# Tuning an antibody against a glutathione S-transferase family protein

The surface this antibody covers, on a glutathione S-transferase family protein from Gammaproteobacteria, has two hydrophobic patches where strands meet helices. The long CDR-H3 loop of VH lies across one, and loops of VL cover the other. Charged side chains and the target's N-terminus complete the site.

Target sequence: MSTTLYGSSSTASLVVHWLLIELGIEHELVLLDFDRREHKAADYLALNPAGRVPTLRIDGLLLTEAAAIALYLADRHPEAGLLPAVGNPASGW

Starting Fv: VH: EVQLVESGGGLVQPGGSLRLSCAASGFTGGYSYYHWVRQAPGKGLEWVAYILSDGSQTSYADSVKGRFTISADTSKNTAYLQMNSLRAEDTAVYYCARTRDQYLPPYATPWGDPIPYWGQGTLVTVSS VL: DIQMTQSPSSLSASVGDRVTITCRASQSIYYDLAWYQQKPGKAPKLLIYSASKLQSGVPSRFSGSRSGTDFTLTISSLQPEDFATYYCQQYLSVPLTFGQGTKVEIK

Backbone model:
Amino acid sequence: MSTTLYGSSSTASLVVHWLLIELGIEHELVLLDFDRREHKAADYLALNPAGRVPTLRIDGLLLTEAAAIALYLADRHPEAGLLPAVGNPASGW
Amino acid sequence: EVQLVESGGGLVQPGGSLRLSCAASGFTGGYSYYHWVRQAPGKGLEWVAYILSDGSQTSYADSVKGRFTISADTSKNTAYLQMNSLRAEDTAVYYCARTRDQYLPPYATPWGDPIPYWGQGTLVTVSS
Amino acid sequence: DIQMTQSPSSLSASVGDRVTITCRASQSIYYDLAWYQQKPGKAPKLLIYSASKLQSGVPSRFSGSRSGTDFTLTISSLQPEDFATYYCQQYLSVPLTFGQGTKVEIK
């Protein structure tokens, strides 16, 4: 299974990266340089036409939007008990 | 055990039509892509088309757009390639191939995976 | 369209040799590169995905690597069953494209 996180130093990308690490999901990390506009380059726009980060390639899917990615990871890893932390208003999600 | 079995190949004259079938078995009922990949005699591999297994998304190589139609019947776990206006350069072994099944949540974009499952191929010969 | 250029188009090698095949993408494809093996009269078989990940059931003598847009398939010690044609394939964007193939023959 291939897993690649496309991100930047943004808070949204960091949350997803942290989740992959906490879940023990082996992955590659691609950091996009926004000063060089790599998020708007043809190769990245093939993955995310909106030109935004994060994008997660996992399980043969492309997922965008950090909250949606977090919910996907929580649904696929219920043993970690992440769903209340991710989707619960009390947790700040 | 996962299996893909192609059928429908044969000899056809230029301008003719054929319909290829790919019967899939051993898949768990999630979403995946069917691909058709062809190989002309003595030549390399050429991607032709894909369809998401529920029929909702398709894509075609420029060389076949407007002439070939890919479809899927989820109830029969079968993909099809309707080939019209056949030309001599369409002569090839046509492979059905499929990505693994995936859960597809509504917020996900299905995407091409590498292709671990391949059929045996069916030969299409377009000759006068 | 993303073109995949393989090198060499053919090579001759002996059992036990280390074999290296390269593939260059015409533009960035990140890690979305697969390697396939094809024997005469048979369908392609997936060896490597995500540039370097070994497909289940593939012997560990096969490995893949990436440097920018250059990708390498390595067979560390060639076995008799490894004489075949090898293809790289990008799956970043449609149209999906294969390299032209590298035939590995017995010396």
């Amino acid at each position: 299974m291939s897993t690649t996180l496309y991100g930047s130093s943004s808070t949204a990308s960091l949350v997803v990266h942290w989740l992959l690490i906490e879940l023990g999901i082996e992955h590659e990390l691609v950091l996009l340089d926004f000063d060089r506009r790599e998020h708007k380059a043809a190769d990245y726009l093939a993955l995310n036409p909106a030109g935004r980060v994060p994008t997660l390639r996992i399980d043969g899917l492309l997922l965008t939007e950090a909250a949606a990615i977090a919910l996907y990871l929580a649904d696929r890893h219920p043993e970690a008990g992440l769903l209340p932390a991710v989707g619960n208003p009390a947790s700040g999600w | 055990e996962v299996q893909l079995v192609e059928s429908g190949g044969g000899l056809v004259q230029p301008g003719g039509s054929l319909r290829l079938s790919c019967a899939a078995s051993g898949f768990t009922g999630g979403y995946s892509y069917y691909h058709w990949v062809r190989q002309a005699p003595g030549k390399g591999l050429e991607w032709v088309a894909y369809i998401l297994s529920d029929g909702s998304q398709t894509s075609y190589a420029d060389s076949v757009k407007g002439r070939f139609t890919i479809s899927a019947d989820t109830s029969k776990n079968t993909a099809y390639l309707q080939m019209n206006s056949l030309r001599a350069e369409d002569t090839a072994v046509y492979y059905c191939a499929r990505t693994r099944d995936q859960y597809l949540p509504p917020y996900a974009t299905p995407w091409g995976d590498p292709i671990p499952y391949w059929g045996q191929g069916t030969l299409v010969t377009v000759s006068s | 369209d993303i073109q995949m250029t393989q090198s060499p188009s053919s090579l001759s090698a002996s059992v036990g040799d280390r074999v290296t095949i390269t593939c260059r993408a015409s533009q960035s494809i990140y890690y979305d590169l697969a390697w396939y093996q094809q024997k005469p009269g048979k369908a392609p078989k997936l060896l490597i995905y995500s540039a370097s990940k070994l497909q289940s059931g593939v012997p560990s003598r096969f490995s893949g690597s990436r440097s920018g847009t250059d990708f390498t398939l390595t067979i560390s010690s060639l076995q008799p069953e490894d004489f075949a044609t090898y293809y790289c394939q990008q799956y970043l964007s449609v149209p999906l494209t294969f390299g032209q193939g590298t035939k590995v023959e017995i010396k």

Every structure and outcome here is a computational prediction, untested by experiment. Numbering is sequential along each chain and follows no antibody scheme. Binder residues are marked VH or VL, and unmarked residues belong to the target. Each design is built on, and compared with, the current lead.

## 1. VL D32Y, S50R and K53L

With VL D32Y, S50R and K53L, the design ranks lower than the starting Fv, which remains the current lead. Originally, VL Asp32 and VL Lys53 form salt bridges with Arg57 and Glu26 respectively, while VL Ser50 hydrogen-bonds to Ser2. The variant cannot be placed reliably on the target. Lost charge pairing is a plausible cause, though no edit is isolated.

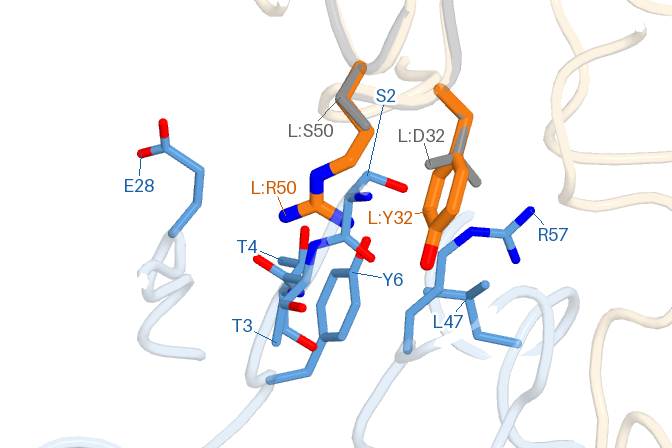
VL D32Y and S50R overlaid on the earlier pose near Ser2, Glu28 and Arg57, with old side chains gray, new ones orange and target residues blue. Throughout, dashed lines are the polar contacts of just the one model drawn; a bond that most other predictions lack is treated as absent in the text.

## 2. VL Y91F

VL Y91F leaves predicted binding essentially unchanged and is not kept. Either ring at this CDR-L3 position only grazes Arg57, so the tyrosine hydroxyl appears to contribute little.

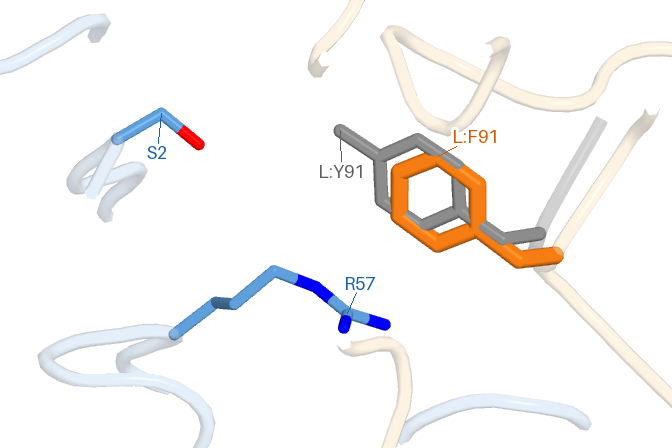
VL Y91F with target Ser2 and Arg57.

## 3. VH S53T

VH S53T gives a better predicted binder, which becomes the current lead. Neither serine nor threonine at this CDR-H2 position keeps steady contact with the target, and elsewhere VH Trp111 loses its backbone hydrogen bond to Gly60. The contacts do not explain the gain.

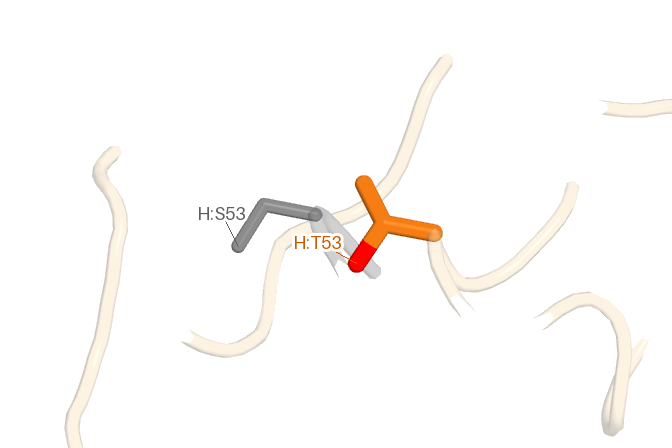
VH S53T, with no target residue close enough to draw.

## 4. VH Q102V and W111V, VL Y30F

Combining VH Q102V, VH W111V and VL Y30F improves predicted binding, and all three carry forward.

VH Gln102 hydrogen-bonds to the Asp59 backbone, whereas its valine replacement rests against Gly60 and Leu61. VH Trp111 contacts Leu62, but the smaller VH Val111 fits against Arg57, Leu61 and Leu62 and restores the backbone bond to Gly60. A compact side chain may let the loop sit closer to the target strand.

VL Phe30 gives up tyrosine's hydrogen bonds to Asp43 and the Tyr44 backbone, yet stays nestled among Tyr6, Val30, Asp43, Tyr44 and Leu47. This largely hydrophobic patch seems to suit a plain aromatic ring, but the credit belongs to the edits as a group.

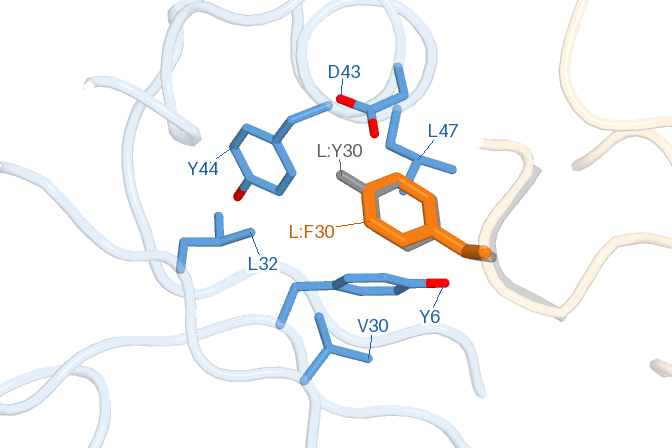
VL Y30F among target Tyr6, Val30, Asp43, Tyr44 and Leu47.

## 5. VH L104Y and Y107R, VL F30L

The design with VH L104Y, VH Y107R and VL F30L ranks far lower and is dropped. In the current lead, VH Leu104 only brushes Leu61, but VH Tyr107 lies against Leu63, Ala68, Leu71 and Tyr72, and VL Phe30 occupies the other hydrophobic patch. No dependable binding geometry emerges for the variant. Removing both rings, and bringing a charge to a nonpolar surface, probably weakens two anchors at once.

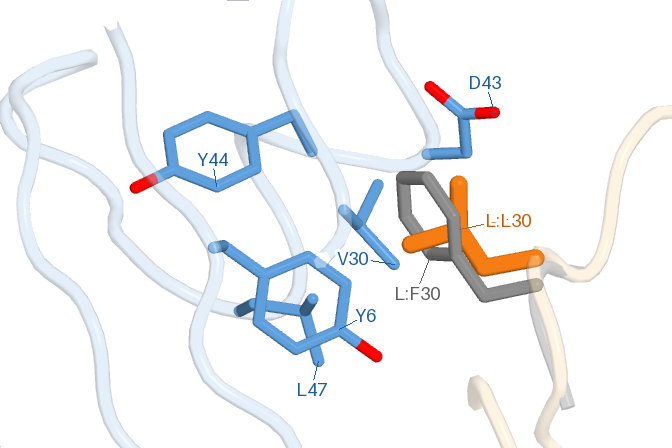
VL F30L with target Tyr6, Val30, Tyr44 and Leu47.

## 6. VH Y103W, VL S28N and F30K

VH Y103W, VL S28N and VL F30K make a much poorer predicted binder, so the current lead stands. Before the edits, VH Tyr103 skims Leu61 and VL Ser28 hydrogen-bonds to Asp43. Afterward, the antibody's position is uncertain. A charged lysine in the hydrophobic seat of VL Phe30 is a likely problem, although the other edits may contribute.

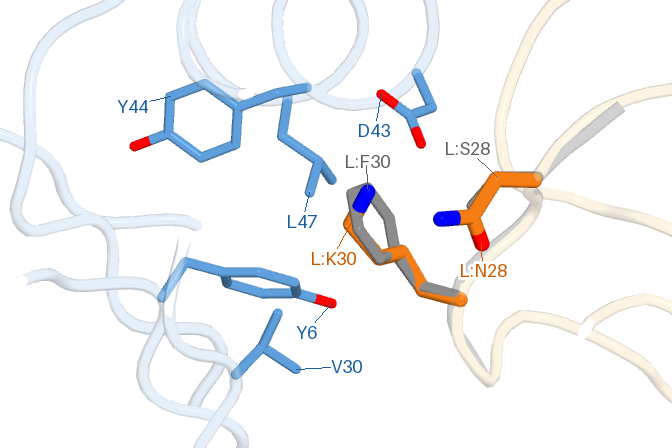
VL F30K and S28N overlaid on the earlier pose near Tyr6, Asp43 and Tyr44.

## 7. VL L92T

VL L92T alone sharply reduces predicted binding and is discarded. VL Leu92 leans on Asp43, Ala46 and Leu47, along the helix that VL Phe30 also touches. With threonine, the complex is no longer modelled with confidence. The shorter, more polar side chain presumably cannot cover this helical face as leucine does.

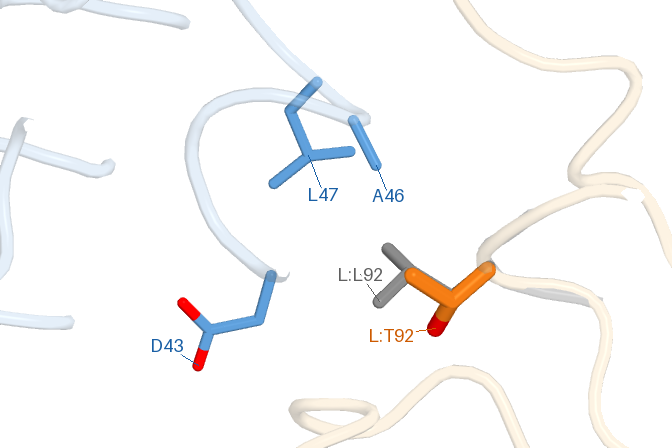
VL L92T overlaid on the earlier pose beside Asp43, Ala46 and Leu47.

## 8. VH T109H, VL F30I and K53R

Together, VH T109H, VL F30I and VL K53R rank far lower, and none is kept. In the current lead, VH Thr109 pairs backbone to backbone with Leu62, while VL Lys53 makes only marginal contact with Glu28. The new contacts cannot be read reliably. Histidine might disturb the backbone pairing, and branched isoleucine might fit poorly where the flat VL Phe30 ring sits.

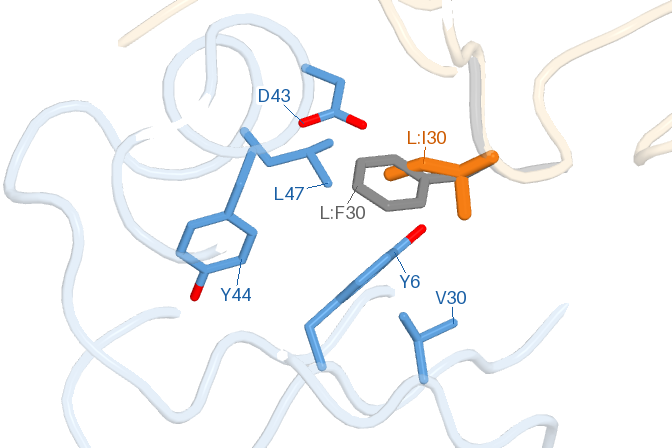
VL F30I overlaid on the earlier pose near Tyr6, Val30, Tyr44 and Leu47.

## 9. VL S28D, F30W and K53Y

With VL S28D, F30W and K53Y, predicted binding is greatly reduced, and the current lead stays. Aspartate replaces the serine that hydrogen-bonds to Asp43, potentially setting like charges side by side. Tryptophan may be too bulky for the VL Phe30 site, and losing VL Lys53 removes a positive charge near Glu28. Without a trustworthy model of the complex, these remain inferences.

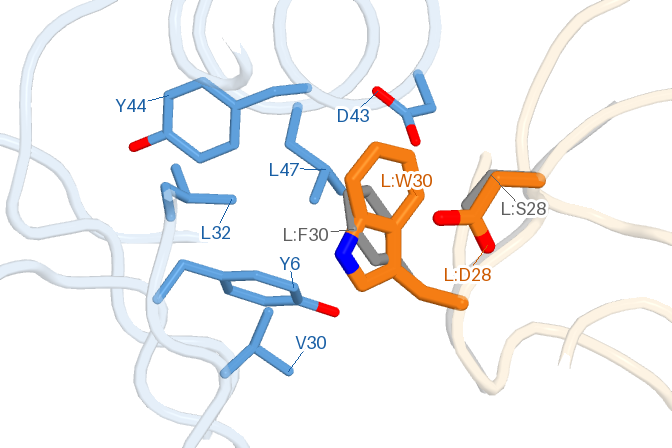
VL F30W and S28D overlaid on the earlier pose near Tyr6, Asp43 and Tyr44.

## 10. VH P114E

VH P114E ranks higher and joins the current lead. The proline has no lasting target contact, while glutamate just reaches Met1. Elsewhere, VL Lys53 gains a salt bridge to Glu28, VH Val102 loses contact with Leu61, and VL Ser50 loses its hydrogen bond to Ser2. An acid may suit the nearby N-terminus, or removing proline may let the loop settle differently.

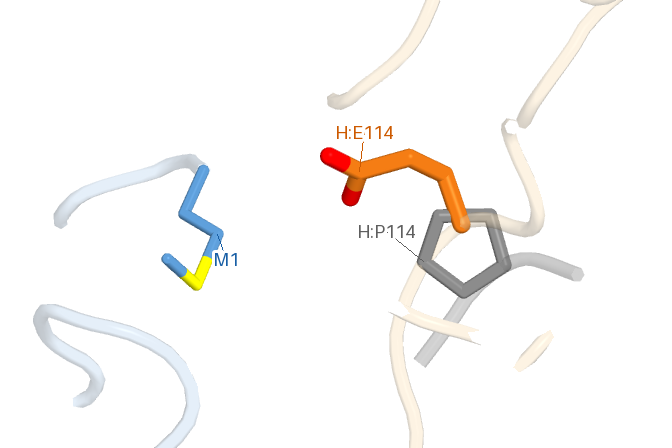
VH P114E beside target Met1.

## 11. VL S28E, Y49L and S50Y

VL S28E, Y49L and S50Y yield a far poorer predicted binder and are set aside. In the current lead, the framework residue VL Tyr49 covers Met1 and Ser2, VL Ser50 lightly touches Ser2, and VL Ser28 bonds to Asp43. The variant has no well-defined placement. Repulsion from Asp43 and a disrupted fit around the N-terminus are both possible.

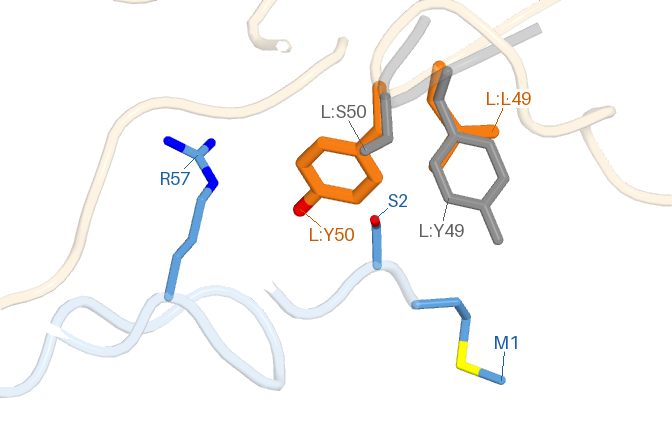
VL S50Y and Y49L with target Met1, Ser2 and Arg57.

## 12. VH Y103D

With VH Y103D, predicted binding is improved, and the edit is retained. Both tyrosine and aspartate make only glancing contact with Leu61 and Arg76, while neighboring VH Val102 regains its contact with Leu61. Attraction to the positive Arg76 may help, although no salt bridge appears in this design.

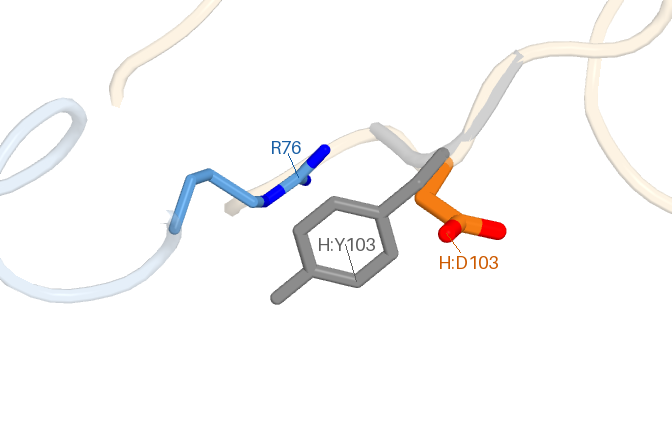
VH Y103D beside target Arg76.

## 13. VH V111E

VH V111E ranks far lower and is not adopted. VH Val111 sits against Arg57, Gly60, Leu61 and Leu62, with a backbone hydrogen bond to Gly60. Glutamate might look like a partner for Arg57, but no convincing complex is predicted. The cost of burying a charge beside the leucines probably outweighs any attraction.

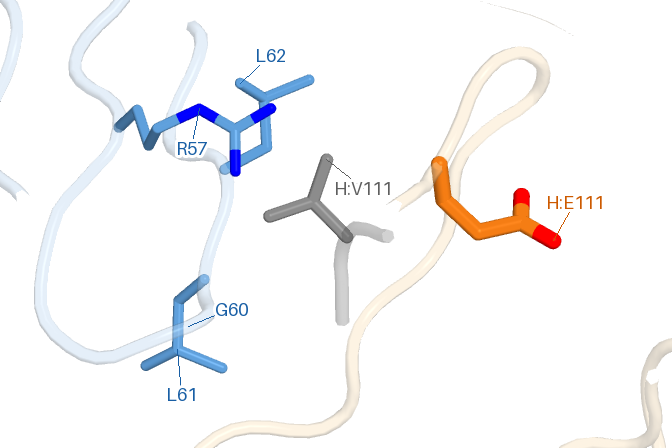
VH V111E overlaid on the earlier pose near Arg57, Gly60, Leu61 and Leu62.

## 14. VH V111T

VH V111T reduces predicted binding, so valine stays. Threonine preserves the backbone bond and the contacts with Gly60, Leu61 and Leu62, but no longer presses against Arg57. The salt bridges from VH Asp113 to Arg57 and VL Lys53 to Glu28 also disappear. Since threonine is shaped like valine, with a hydroxyl replacing a methyl, this position seems to prefer a nonpolar side chain.

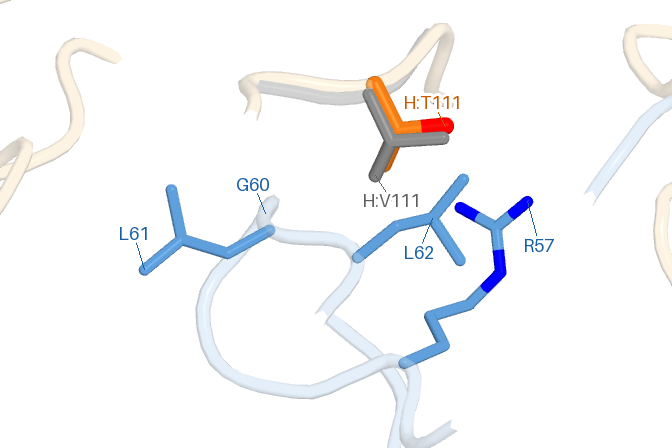
VH V111T with target Arg57, Gly60, Leu61 and Leu62.

## 15. VH P110V and G112L, VL S93T

VH P110V, VH G112L and VL S93T produce a better predicted binder, and all are kept. Their own contacts hardly change: VH Val110 still skims Gly60 and Leu61, VH Leu112 keeps the backbone hydrogen bond to Arg57, and VL Thr93 still brushes Ala46. However, VH Asp103 now forms a salt bridge with Arg76. A subtle adjustment of CDR-H3 could explain this, but no single edit can be credited.

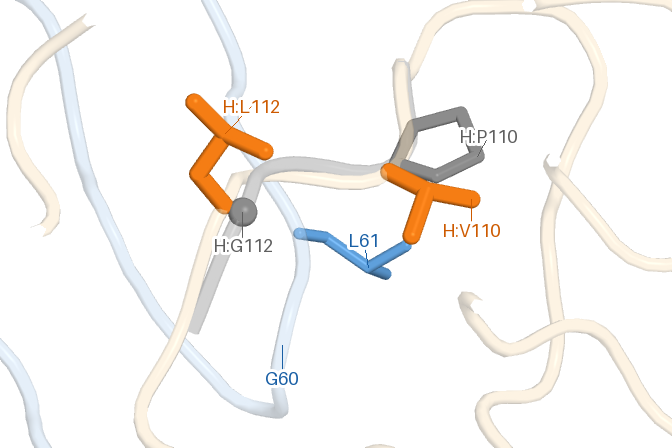
VH P110V and G112L with target Gly60 and Leu61.

## What this target wants from a binder

Design 15 is the best overall, ranking far higher than the start with a confidently predicted interface. It carries VH S53T, Q102V, Y103D, P110V, W111V, G112L and P114E, plus VL Y30F and S93T.

Final Fv: VH: EVQLVESGGGLVQPGGSLRLSCAASGFTGGYSYYHWVRQAPGKGLEWVAYILTDGSQTSYADSVKGRFTISADTSKNTAYLQMNSLRAEDTAVYYCARTRDVDLPPYATVVLDEIPYWGQGTLVTVSS VL: DIQMTQSPSSLSASVGDRVTITCRASQSIFYDLAWYQQKPGKAPKLLIYSASKLQSGVPSRFSGSRSGTDFTLTISSLQPEDFATYYCQQYLTVPLTFGQGTKVEIK

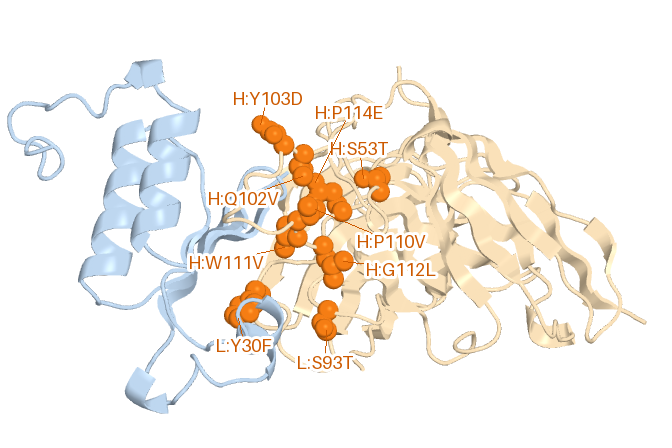
The final complex, with the target pale blue, the binder pale orange and side chains that differ from the start as orange spheres.

The predictions favor hydrophobic coverage of both patches. On one, VH Pro105, Tyr107 and Ala108 cover the surface formed by the target's Leu61, Leu63, Ala68 and Tyr72. Alongside, VH Thr109 and VH Val111 make backbone bonds to Leu62 and Gly60, and VH position 111 does best with a small nonpolar side chain. On the other patch, the favored pair is VL Phe30 and VL Leu92, a modest aromatic ring and an aliphatic side chain that both meet Leu47.

Around these patches, the models favor complementary charges: VL Asp32 and VH Asp113 for Arg57, VH Asp103 for Arg76, and VL Lys53 for Glu26 and Glu28. Small, neutral VL Ser28 partners Asp43, while VL Tyr49 and VH Glu114 engage the N-terminus.

The clearest things to avoid, each shown by a single edit, are threonine or glutamate at VH 111 and threonine at VL 92. Designs with leucine, isoleucine, lysine or tryptophan at VL 30, or an acid at VL 28, also rank far lower, but those edits always come with others, so their individual costs remain uncertain.